Researcher: The target is a bacterial AAA domain protein: MRRRLDLAASLIAQPPLIFLDEPTTGLDPRTRGQMWDTIRELVATGSTVLLTTQYLDEADQLADRIAVIDRGRVVAEGTADELKASVGTTSLQLRIEDPEDTEDALTVIERVLGVRGSLSPEAARITAPMADADRVTDLLVTLREAGIHLTEMSVRQPSLDEVFLTITGHDAADQSMPEPEDGAGEKEKVNA

The starting design is a 64-residue minibinder: GEDPRIVIIMFFDPVSPEELIEAAVEFYRRLGGDDDLEFYVIFRDDDGRIIRFRFDLYDFPISQ

In silico complex, binder last:
Amino acid sequence: MRRRLDLAASLIAQPPLIFLDEPTTGLDPRTRGQMWDTIRELVATGSTVLLTTQYLDEADQLADRIAVIDRGRVVAEGTADELKASVGTTSLQLRIEDPEDTEDALTVIERVLGVRGSLSPEAARITAPMADADRVTDLLVTLREAGIHLTEMSVRQPSLDEVFLTITGHDAADQSMPEPEDGAGEKEKVNA
Amino acid sequence: GEDPRIVIIMFFDPVSPEELIEAAVEFYRRLGGDDDLEFYVIFRDDDGRIIRFRFDLYDFPISQ
């Protein structure tokens, strides 16, 4: 498929409103990024783009406004930042060098930050809400004094994944995971 | 509001193209969008072809 060129050729007249239905599905990451740039150019030159997607990172990267549809209804709307803020604060993520220190680290986090941390399913990663940067500094000092070593630390906003799970919460367990591909990424093809 | 923008409709259930278009139009109207506009609907078929339709927004019924 001639993705970027075909879209541009279709829109030479530049209409004021363009609806794109899942425009990046099946594209490799480089080509998807190029499509995003084309979409941004359409907007910069005067079009409003309505775009459907199942990809949360696409919504996060492109959208000025987001509507979340669950079971045929708009269940949330706003900017990505508004939606993220609706479900939580910025969080601290730590990876503990020695897994045996994880319980002690959770205890230190609760004592210093006043909140319970949670262990990530990817193992050895603790996530805790972060309300105050000064308390994070105290946490790091306390962990060092306790002999608890980190291999990674980061601070992040809630993701749109977390927004979706929170907003649709009752149905989050019913959402299908993306199906893994058999490495080729191609479905059975009709050779007609 | 006539500011050009990117509006994204997120969905996770199978939804027909017609239902998606209706939801997108309703959302655009809620943002203060102009009902007098013509617009293109562009999507990809099973073969990866880009299919283009042109619509007038005022032809979509308001369900309220």

How does it sit?

Modeller: The prediction gives it no reliable placement on the target. All structures and binding outcomes here are computed, not measured.

Researcher: Is binding enhanced by F12Y, in a binder loop, together with F27L in its helix?

Modeller: No, predicted binding is diminished. One replacement adds a hydroxyl and the other removes a ring, but neither design has a settled position to explain the loss.

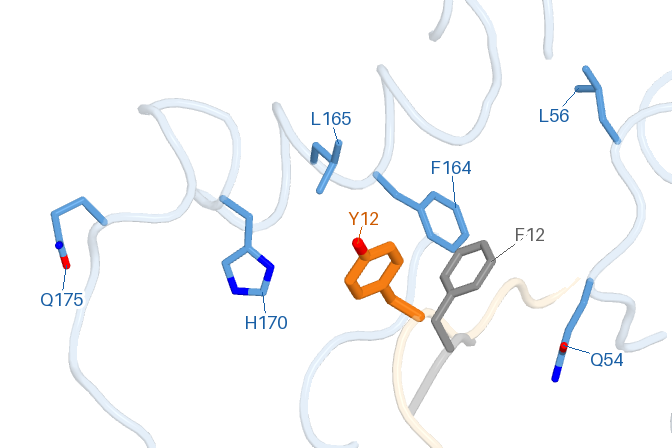
F12Y near target Q54, L56 and F164, with the old side chain gray, the new one orange and target residues blue. In every panel, a dashed line is a polar contact in that particular model; the description keeps to bonds found in a majority of the models.

Researcher: What happens with I9V, in the first strand?

Modeller: Predicted binding stays level. The side chain loses a carbon, and the placement remains uncertain.

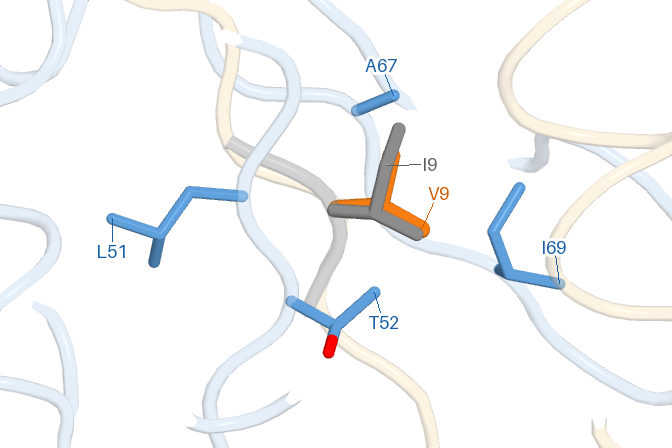
I9V with target L51, T52, A67 and I69.

Researcher: Consider Y28V in the helix with I42L in the second strand. Do they raise, lower or preserve binding?

Modeller: They lower it, as modelled. With no dependable interface, I cannot blame either one.

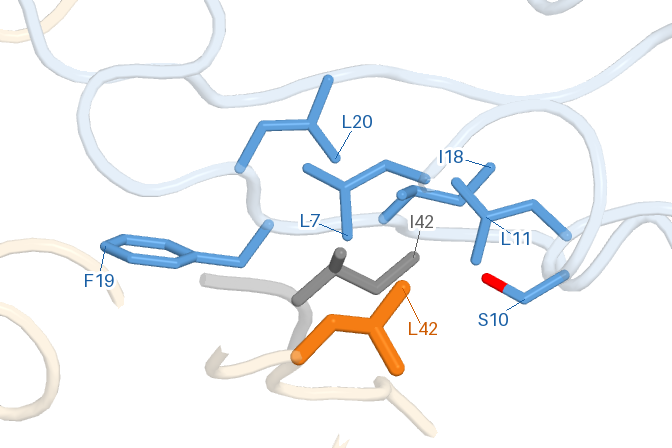
I42L with target L7, L11 and L20.

Researcher: Is R44N, in the second strand, an upgrade?

Modeller: No, it's a predicted sideways move. Dropping the charge leaves the position unresolved, and the starting design remains the parent.

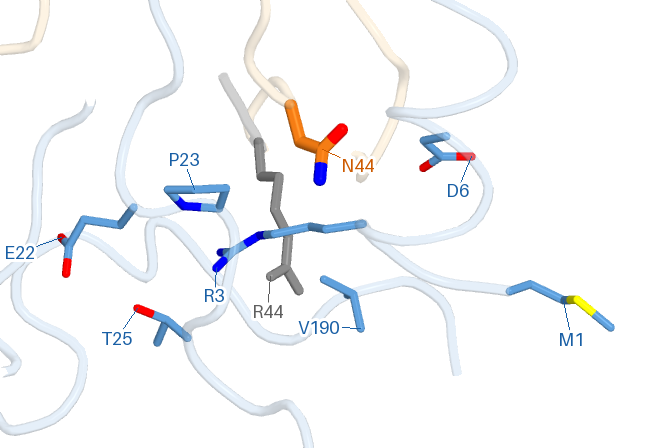
R44N with target E22, P23 and T25.

Researcher: Do R5I and I6L together enhance binding?

Modeller: Yes, predicted binding is enhanced, and this becomes the parent. The binder now docks, with its first strand paired between target strands. I5 makes backbone hydrogen bonds to target T48 and V49 and rests against D64. L6 bonds through its backbone to target D64 and R65, while its side chain nestles among I39, V49, L51 and L62. That hydrophobic pocket plausibly suits leucine, though the replacements share the credit.

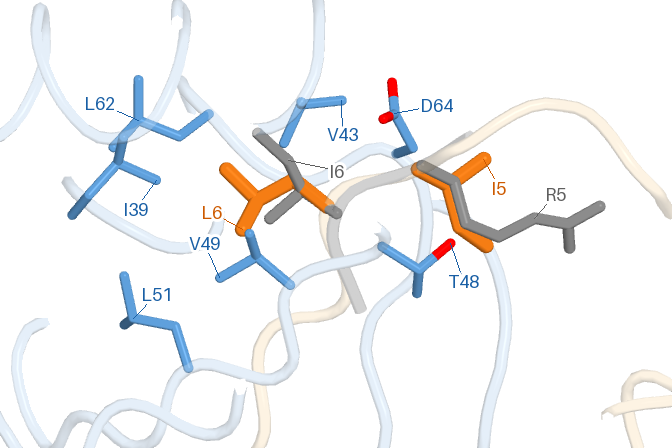
R5I and I6L with target I39, V49, L51, L62 and D64.

Researcher: What happens when the binder carries P4E and L6V?

Modeller: Predicted binding deteriorates, and the docking becomes unreliable. In the parent, the loop residue P4 lies against target V43, G46 and S47. Glutamate may fit poorly there, or valine may underfill the pocket that holds L6.

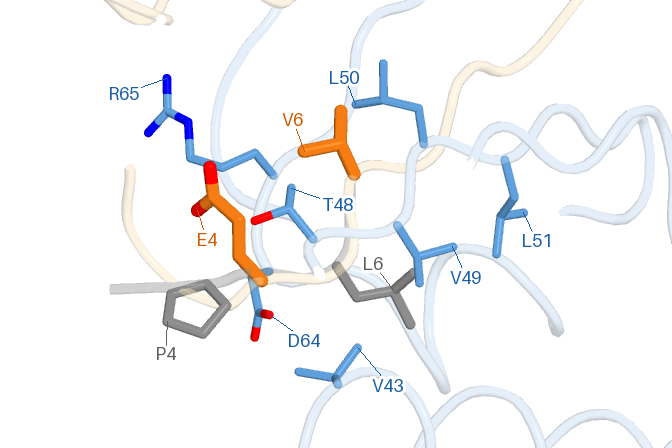
P4E and L6V with target V43, V49, L51 and D64.

Researcher: Consider I9Q with R52H, in the third strand. Which way does binding move?

Modeller: Down, in the prediction, again without a settled placement. The parent's I9 pairs with the target backbone at L51 and T53 and touches T52 and I69. Its R52 hydrogen-bonds to the backbone of target S10. Polar glutamine may be unwelcome beside I69, but neither replacement is isolated.

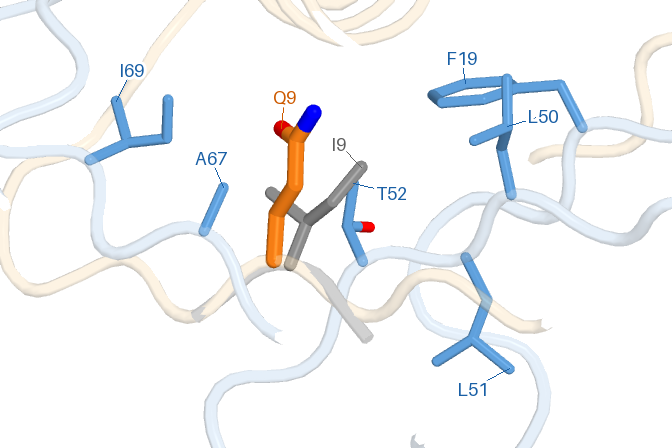
I9Q with target L51, T52 and I69.

Researcher: Is V7T an upgrade over the parent?

Modeller: No, it's a predicted downgrade, and the binder loses its defined position. V7 pairs with the target backbone at V49 and L51 and leans on L50. Threonine has nearly the same shape, so the likely cost is putting a hydroxyl against a hydrophobic neighbour.

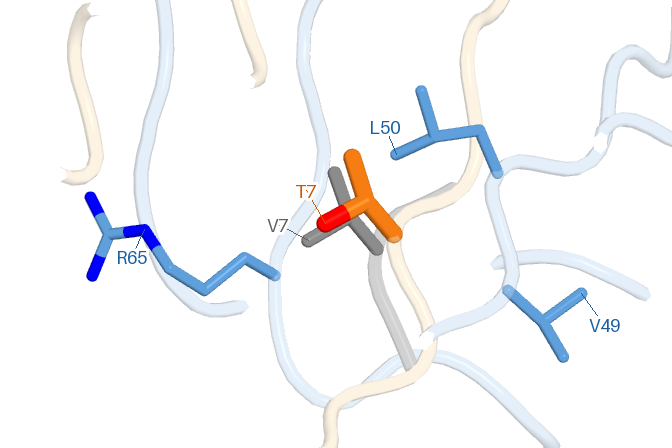
V7T with target V49, L50 and R65.

Researcher: Is binding enhanced by F12L?

Modeller: No, it is predicted to be essentially unaltered. Leucine keeps the contact with target F164, adds V68 and D70, and makes a backbone bond with I69. Nearby binder residues lose contacts with target T52, A59 and E22, which may offset the gains.

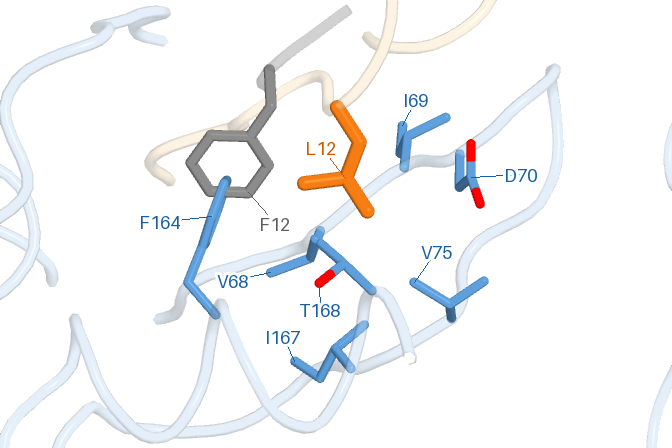
F12L with target V68, I69, D70 and F164.

Researcher: What happens with A23S, in the helix?

Modeller: Binding probably stays level, going by the model. Alanine rests on target I69, whereas serine only grazes I69 and G72. That small contact seems dispensable.

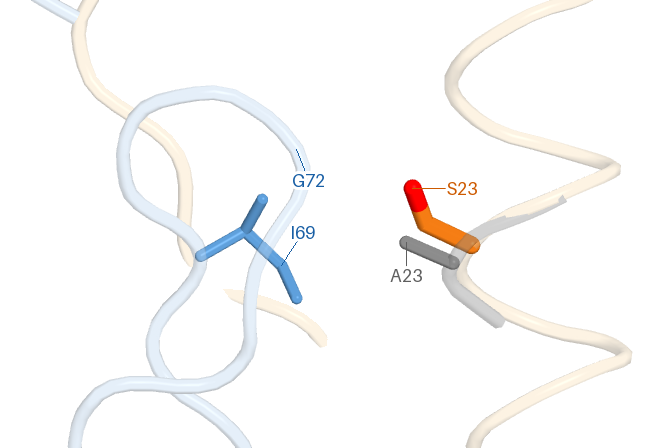
A23S with target I69 and G72.

Researcher: Consider L20R, also in the helix. Does it raise, lower or preserve binding?

Modeller: It raises predicted binding and gives a new parent. Leucine only brushes target F19 and D21, while arginine forms a salt bridge with D21 and lies against T52. Other contacts shift too, but pairing opposite charges is the likeliest gain.

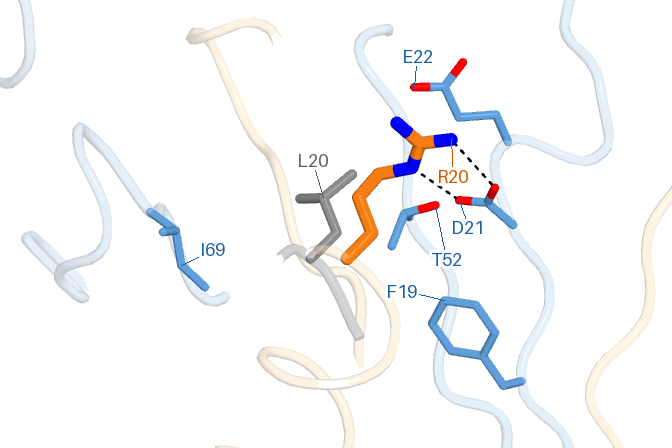
L20R with target F19, D21 and T52.

Researcher: Is E38S, in the second strand, an upgrade?

Modeller: No, it's a sideways move in the model. Both side chains merely skim target P16 and L17, so the charge appears to matter little.

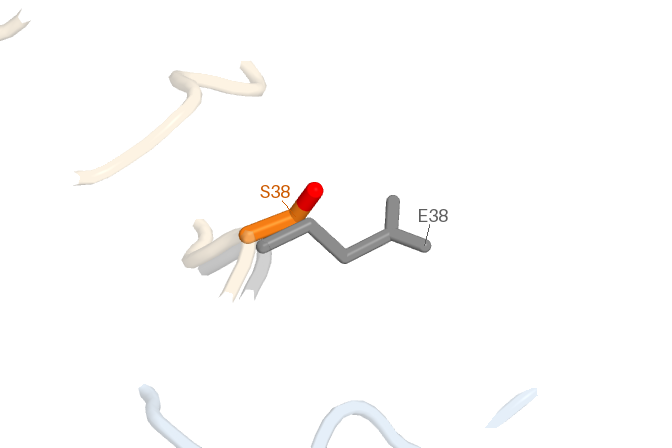
E38S, with no target residue close enough to draw.

Researcher: Does I9F enhance binding?

Modeller: No, predicted binding is essentially unaltered. Phenylalanine keeps the backbone pairing and the contact with target I69, and also reaches L50, T52 and A67. The ring fits, but its extra contacts bring no evident benefit.

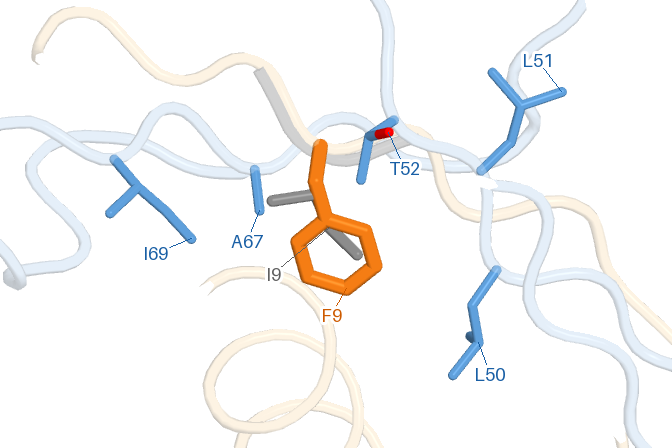
I9F with target L50, T52, A67 and I69.

Researcher: What happens with I42L and R52V?

Modeller: Predicted binding stays level. Like isoleucine, L42 touches target L7, L11 and L20 and pairs with the F19 backbone. V52 gives up the hydrogen bond to target S10, which suggests that bond is not essential.

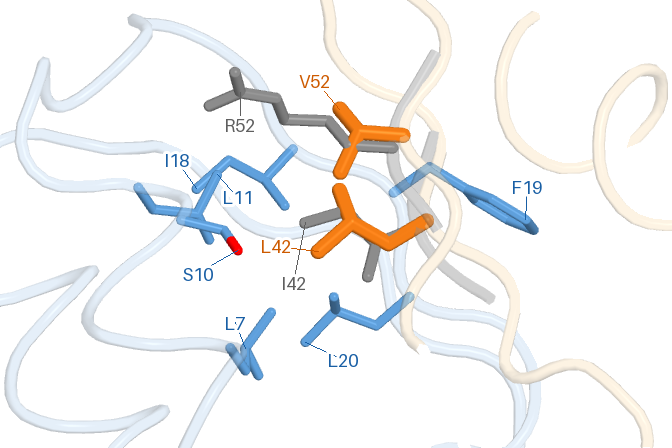
I42L and R52V with target L7, S10, L11 and L20.

Researcher: Consider M10I in the first strand with I50E in the third. What do they do to binding?

Modeller: They preserve it, as computed. I10 retains the backbone bonds to target A67 and I69 and the L56 contact, trading T53, Q54, Y55 and F164 for A59 and I66. E50 leaves target D6 and hardly meets L7 and M35. Binder R20 gains a salt bridge with target E22, while I42 loses contacts, so these shifts may cancel.

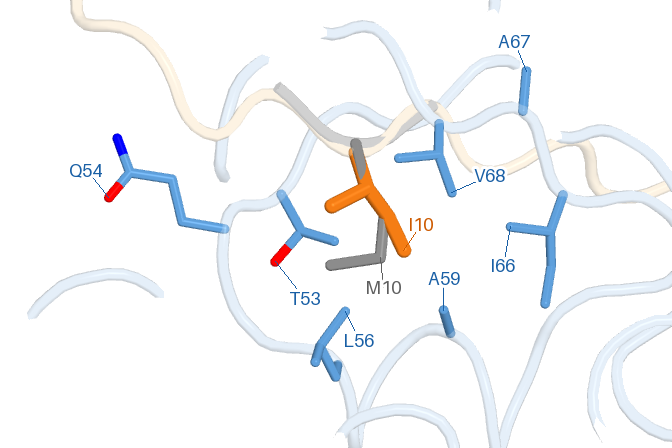
M10I with target L56, A59 and I66.

Researcher: Is V41Y, in the second strand, an upgrade?

Modeller: Yes, it's a predicted upgrade and becomes the parent. Valine touches only target F19. Tyrosine keeps that contact and extends to hydrogen-bond with D21. This second partner for the aspartate plausibly outweighs a few contacts lost elsewhere.

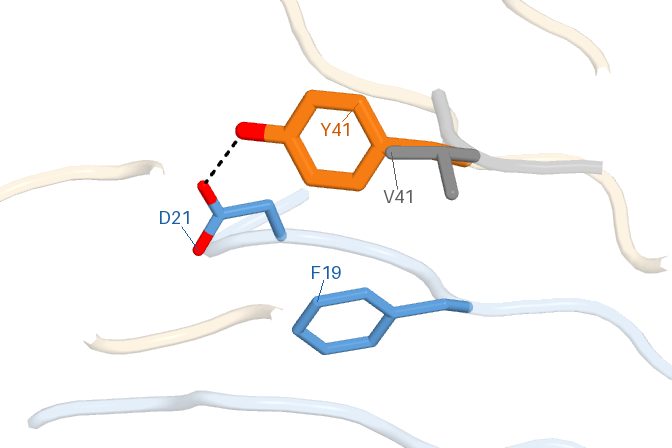
V41Y with target F19 and D21.

Researcher: Is binding enhanced by A24M, in the helix?

Modeller: Yes, predicted binding is enhanced, and the replacement is carried forward. Alanine reaches only target F19, whereas methionine spans F19, L50 and T52, apparently filling space over the target's sheet. Binder V25 now meets F19, as I21 and Y41 lose touch with it.

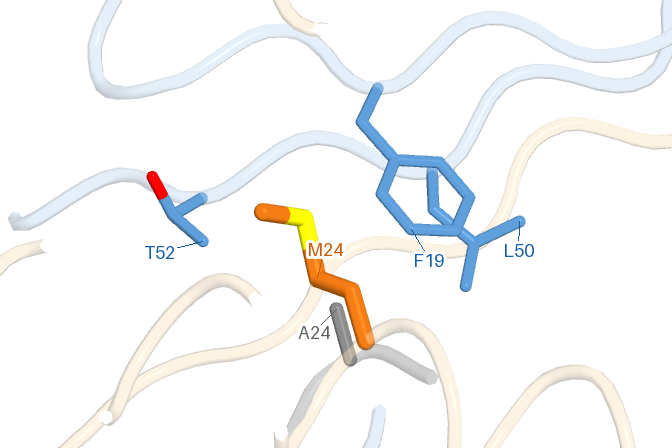
A24M with target F19, L50 and T52.

Researcher: What happens with Y40V, in the second strand?

Modeller: Predicted binding stays level, so the parent stands. Valine loses target L11 but keeps P15 and the backbone bonds to L17 and F19. The pairing probably matters more here than the ring.

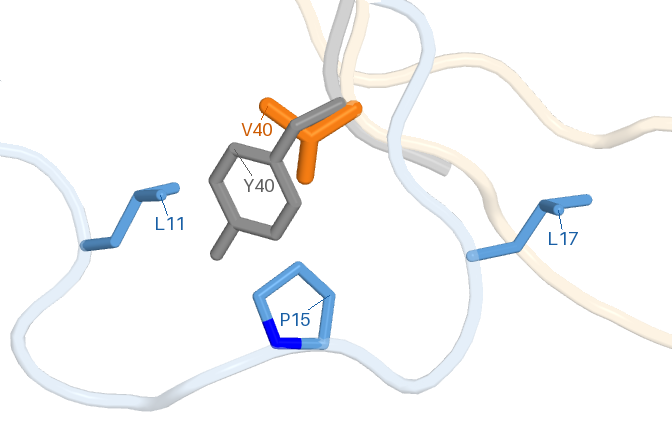
Y40V with target L11, P15 and L17.

Researcher: Which design is best overall?

Modeller: The one carrying R5I, I6L, L20R, A24M and V41Y, with a confidently modelled interface and far better predicted binding than the start: GEDPILVIIMFFDPVSPEERIEAMVEFYRRLGGDDDLEFYYIFRDDDGRIIRFRFDLYDFPISQ

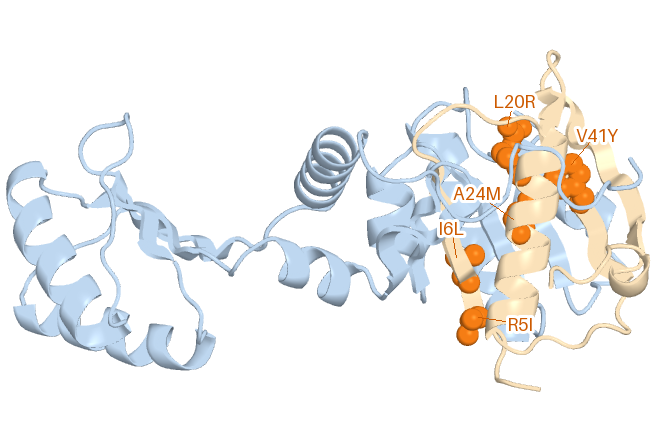
The final complex, with the target pale blue, the binder pale orange and side chains that differ from the start as orange spheres.

Researcher: What does this target want from a binder?

Modeller: The predictions favor strand pairing backed by hydrophobic side chains. Binder residues 5 to 12 run between the target's T48 to T53 and D64 to I69, while residues 40 to 42 pair along its L17 to D21. The favored first strand has isoleucine at 5, leucine in the pocket at 6 and valine at 7. Positions 9, 10, 12, 40 and 42 tolerate other hydrophobic residues.

Target D21 favors arginine at binder position 20 and a hydrogen-bonding tyrosine at 41. The patch of target F19, L50 and T52 favors a long hydrophobic side chain at 24. The clearest thing to avoid is a polar group at 7. Glutamate at 4 with valine at 6, and glutamine at 9 with histidine at 52, also unsettle the predicted complex, though only as pairs can they be judged.